Interviewer: The target is a cytochrome b5 heme-binding domain-containing protein from Chlorophyta: MSRFTMEELASCRGADGGPLHIAVRGDVYDVGSARDFYGPDGPYHAFAGRECSRALALMKVEVKECNDRLEDLDEKAMKVLDDWIKKFNAKYPIVGQVVK

The starting binder is a nanobody, numbered sequentially rather than by an antibody scheme: EVQLVESGGGVVQPGGSLRLSCAASGFTVEMYILYWYRQAAGIERELIAAIYVGDITKYVDSVKGRFTISRDNSENTMYLQMNSLRAEDTGLYYCATQDPVFPDPEDIYWGQGTLVTVSS

Predicted structure:
């Protein structure tokens, strides 16, 4: 398992067939199998190379929501995030952890 | 357990409007990607509109500006508002859905279709 700084993660946006990663609650997922969704031309590209816990909990595909601040979220949003994590774990390999 | 049931198809004159509905069960429409496809006689089914998680919409050029995909999360239903209908819009309209983390075409769930006929 590799360690990723946020700067290293930010380079993993799928440019030119390169690495395509998303972080959720500190786990770095390889989402390269879904390049049509998360890659440069995909509808979810806002998540590429970013920590997306908050954006997933709120179901907002917006760069400004891509962070790991969860303290103000209610139980419903946290359940939505847990449901997304179950889906990511079922489909995508974890390749590392975010370090600060 | 994913089920999609289309309704609202019918016969309409050119220039008219129809609203198609797609009632969903077995999943939450807010958390899935939702599609409308259409199939004219003798050709392959084509994607015409999509609404992604976060309400990002996309349309093929032939319907852009005339068709609007939307959803009502409280009714677990998606819609296709079709305005300025043309004869070439005639076909069988399918709603479809996909879990956003399972992006392969074989992971798309399909409704059974509703027929739209645009004729004078």

Where do they meet?

Designer: On a largely hydrophobic target patch that includes F37, P43, Y44, M59, V61, W84 and F88, alongside the charged K87. All three binder CDR loops contribute. Every structure and binding effect here comes from computation, not measurement.

Interviewer: Each step modifies the best design so far, the template. Binder T28, in CDR1, has no lasting target contact. Is T28S likely to hurt the interaction?

Designer: No, the predicted interaction stays about the same. The variant's pose is uncertain, but the lost methyl group presumably contributes little. Ties leave the template unchanged.

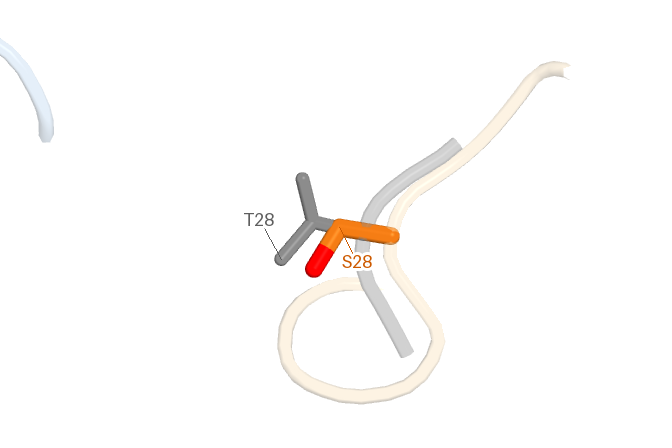
T28S, with the old side chain gray and the new one orange; target residues, blue in close-ups, are too distant to appear here. Here and below, any dashes link polar atoms that lie close in one sampled model; the discussion ignores those that don't recur across predictions.

Interviewer: Binder M31 rests against target M59, V80 and W84. Does M31V reduce affinity?

Designer: Yes, predicted affinity decreases, so methionine stays. No reliable pose emerges, though the short, branched valine may fail to reach those hydrophobic partners.

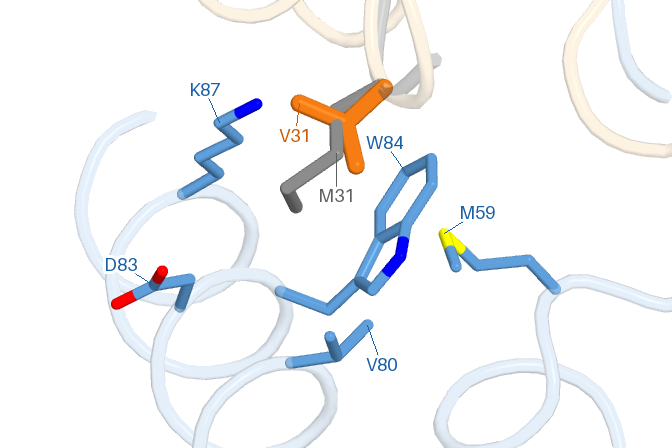
M31V with target M59, V80, D83, W84 and K87.

Interviewer: If that same methionine became lysine, M31K, would binding suffer?

Designer: No, it is expected to hold steady. The contacts are unresolved, but lysine is long and unbranched like methionine, which suggests that reach and flexibility matter more here than hydrophobicity.

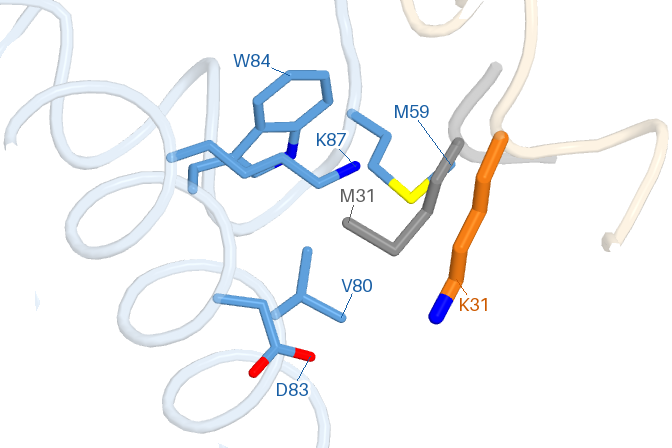
M31K with target M59, V80, D83, W84 and K87.

Interviewer: In CDR2, binder I56 touches target P43 and V61. Would the I56V variant lose grip?

Designer: No, its modelled grip stays about the same. Its placement is unclear, but a slightly smaller branched hydrophobe may serve equally well.

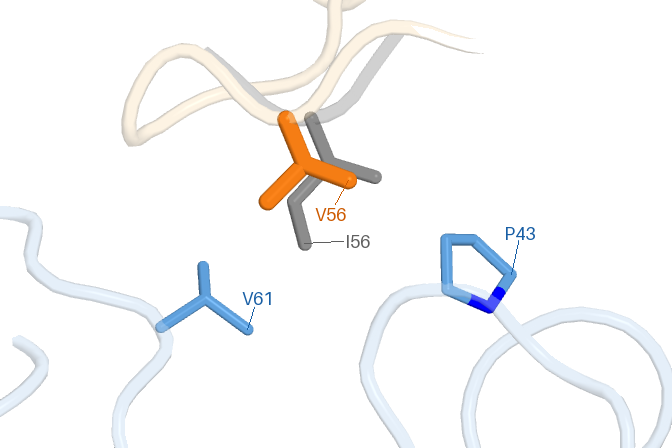
I56V with target P43 and V61.

Interviewer: Binder E30, in CDR1, lies against target M59. Quick check on E30R: gain, loss, or wash?

Designer: A predicted wash. Arginine keeps the M59 contact, perhaps through its aliphatic stem, but brings a positive charge near target K76, at no evident net cost.

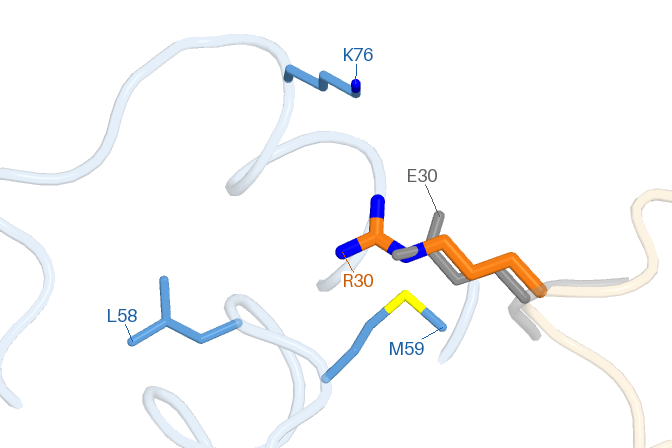
E30R with target L58, M59 and K76.

Interviewer: Binder I33, also in CDR1, meets target F37. Does I33Y weaken binding?

Designer: Yes, it is predicted to, and isoleucine stays. There is no dependable structure to explain why, though tyrosine's larger ring may fit poorly beside F37.

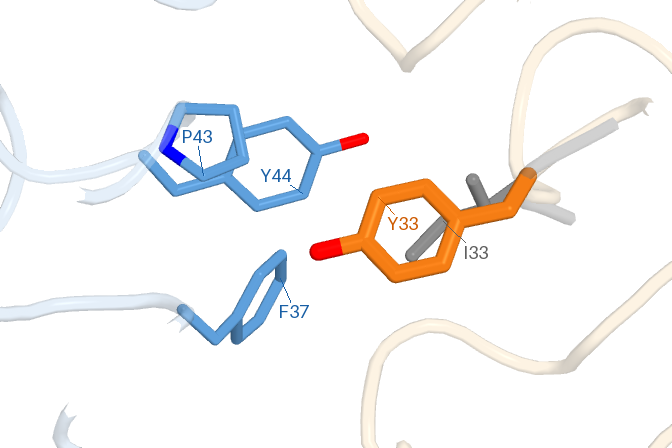
I33Y with target F37, P43 and Y44.

Interviewer: Binder D55, in CDR2, has no consistent partner on the target. Is D55G likely to hurt?

Designer: No, the computed interaction is much the same. The geometry is uncertain, but the acidic side chain seems dispensable.

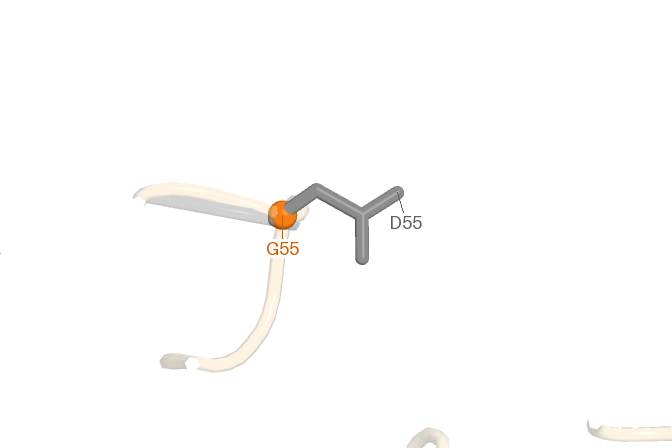
D55G, with no target residue near enough to draw.

Interviewer: Binder Y52 leans on target P43 and Y44. Does Y52F reduce affinity?

Designer: No, predicted affinity seems steady. The replacement keeps the ring and drops the hydroxyl, so the ring may be what counts, although no trustworthy pose confirms that.

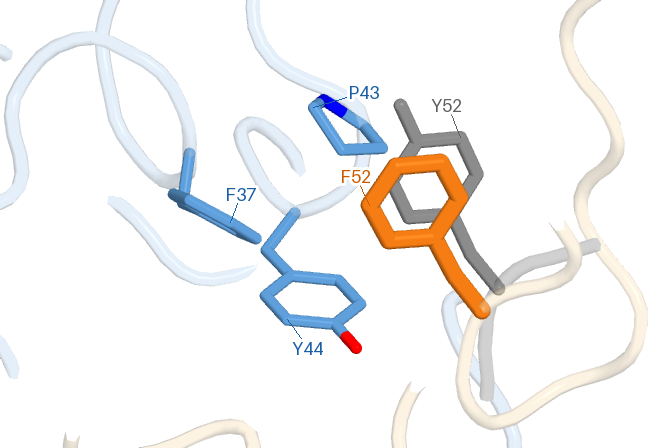
Y52F with target F37, P43 and Y44.

Interviewer: In CDR3, binder D99 touches target K87 and forms a salt bridge with it. If D99S were made, would binding suffer?

Designer: No, it is predicted to hold. The new arrangement is unsettled, but serine cannot form a salt bridge, so that pairing may add little at this stage.

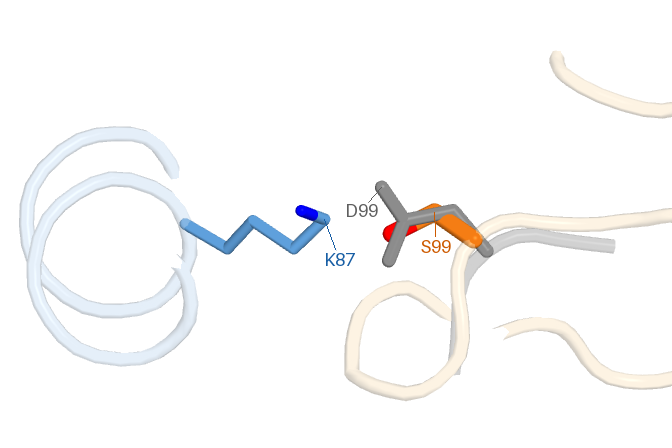
D99S with target K87.

Interviewer: Binder K58, in CDR2, only grazes target D41. Would K58S loosen the grip?

Designer: No, the expected grip is about the same. Serine makes no persistent contact, and lysine's is probably too marginal to miss. The template is still the starting design.

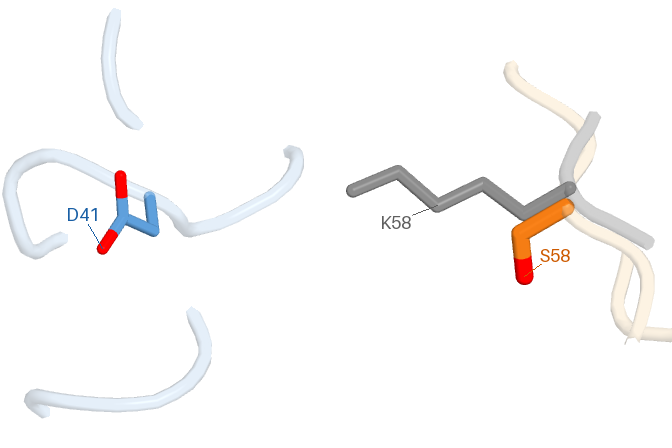
K58S with target D41.

Interviewer: Binder V53, in CDR2, makes a backbone hydrogen bond to target Y44 and sits against M59 and W84. V53L: gain, loss, or wash?

Designer: A predicted gain, and V53L enters the template. Leucine keeps those interactions and adds packing with target Y44, F47 and V61. Its extra carbon probably lets it fill a hydrophobic hollow that valine only partly occupies.

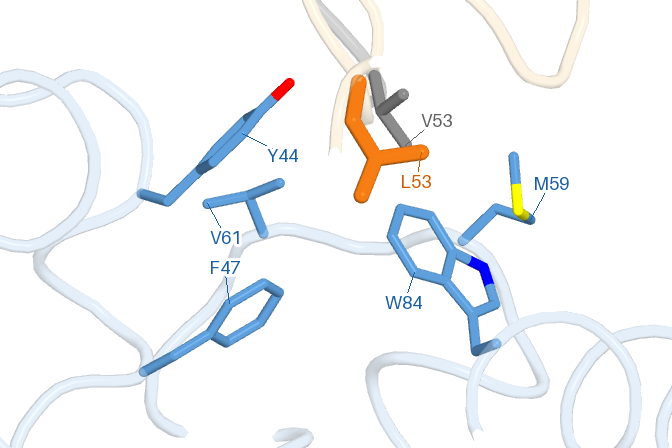
V53L with target Y44, F47, M59, V61 and W84.

Interviewer: Binder P100, in CDR3, rests on target W84 in this template. Does P100D weaken binding?

Designer: No, modelled binding looks unaffected. Aspartate leaves W84 to contact target K91 and form a salt bridge with it. Meanwhile, binder D99 loses its bridge to target K87, and binder V101 loses contact with K87 and K91. The gains and losses may cancel, and proline stays.

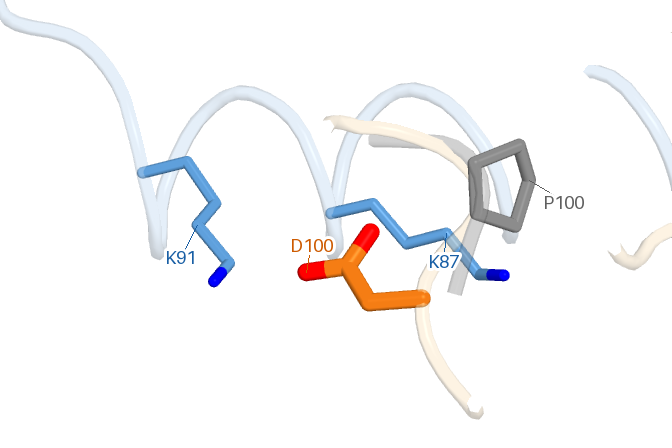
P100D, with the old binder laid onto the new pose, beside target K87 and K91.

Interviewer: Binder I33 still touches target F37. Is I33L likely to hurt the interaction?

Designer: Yes, the prediction is that it hurts, so I33 remains. The variant cannot be placed reliably. Since both tyrosine and the equally sized leucine fare worse, isoleucine's particular shape, branching close to the backbone, may matter.

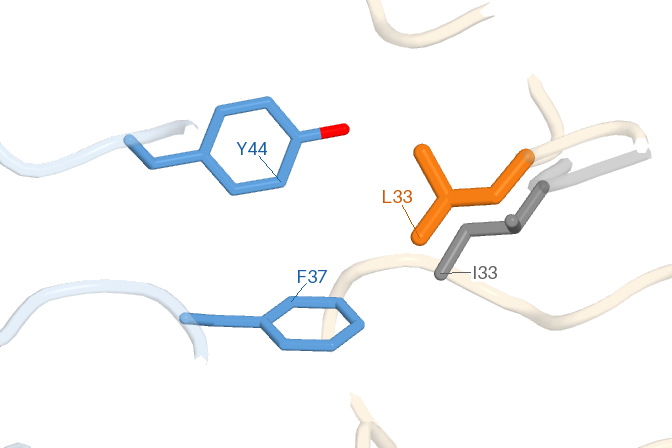
I33L with target F37 and Y44.

Interviewer: Binder P103, in CDR3, also contacts target F37. Does P103T reduce affinity?

Designer: No, predicted affinity increases greatly, and P103T joins the template. Threonine keeps the F37 contact, while neighbouring binder F102 now lies against target K87. Removing proline's backbone constraint may let the loop settle better, though the added contact alone hardly explains so large a change.

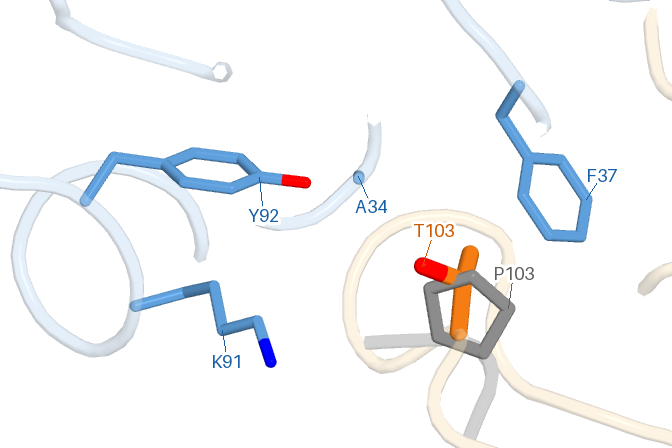
P103T with target A34, F37, K91 and Y92.

Interviewer: Binder L53 nestles among target Y44, F47, M59, V61 and W84. If L53R were made, would binding suffer?

Designer: Yes, predicted binding suffers severely, so leucine stays. Arginine makes a backbone hydrogen bond to Y44 but packs only against W84, with its charge near target K87. Binder P100 gains a contact with target Y44. Lost hydrophobic packing and charge repulsion probably outweigh that.

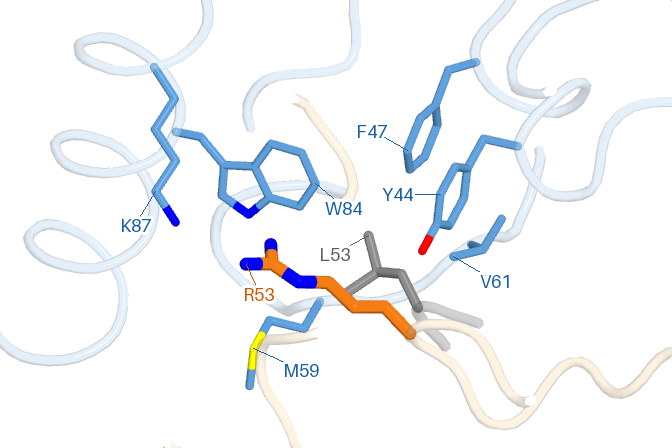
L53R with target Y44, F47, M59, V61, W84 and K87.

Interviewer: Next door, binder G54 just brushes target M59 and V61. Would the G54F variant lose grip?

Designer: Yes, its computed grip loosens sharply, and glycine stays. The ring reaches target Y44, F47, M59, K60 and V61, but binder L53 loses F47, M59 and V61. The two side chains apparently compete for one hollow, and the loop may also need glycine's flexibility.

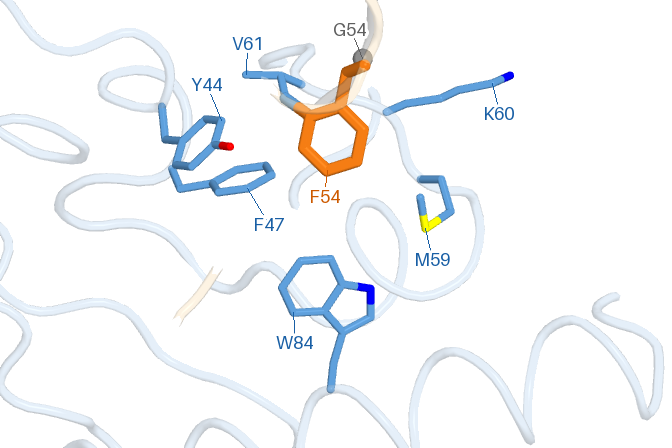
G54F with target Y44, F47, M59, K60, V61 and W84.

Interviewer: Which design comes out best overall?

Designer: V53L+P103T, which is predicted to bind far better than the start and has a confidently modelled interface: EVQLVESGGGVVQPGGSLRLSCAASGFTVEMYILYWYRQAAGIERELIAAIYLGDITKYVDSVKGRFTISRDNSENTMYLQMNSLRAEDTGLYYCATQDPVFTDPEDIYWGQGTLVTVSS

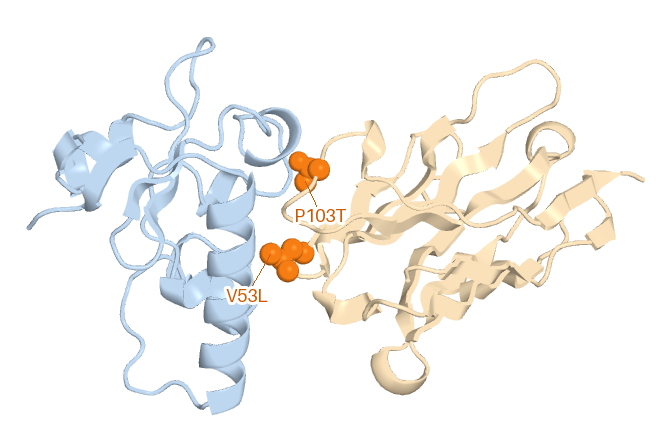
The whole final complex, with the target pale blue, the binder pale orange, and binder L53 and T103 side chains as orange spheres.

Interviewer: So what does this target want from a binder?

Designer: The predictions favor well-fitted hydrophobic side chains. In CDR2, that means leucine at 53 among target Y44, F47, M59, V61 and W84, with glycine beside it at 54. An aromatic at 52 covers target F37, P43 and Y44, and a branched hydrophobe at 56 meets P43 and V61. In CDR1, they favor isoleucine at 33 against target F37 and a long, unbranched side chain at 31 near M59.

In CDR3, they favor threonine over proline at 103. In the final model, binder P100 and V101 cover target W84, and V101 also reaches K87, F88, K91 and Y92, with a backbone hydrogen bond to Y92. Binder F102 lies along target K87, A90 and K91. Binder D99 and D104 pair with target K87 and K91 respectively, though the value of those salt bridges is unproven.

The replacements to avoid are valine at 31, tyrosine or leucine at 33 and, above all, a positive charge at 53 or a bulky ring at 54 that displaces the leucine.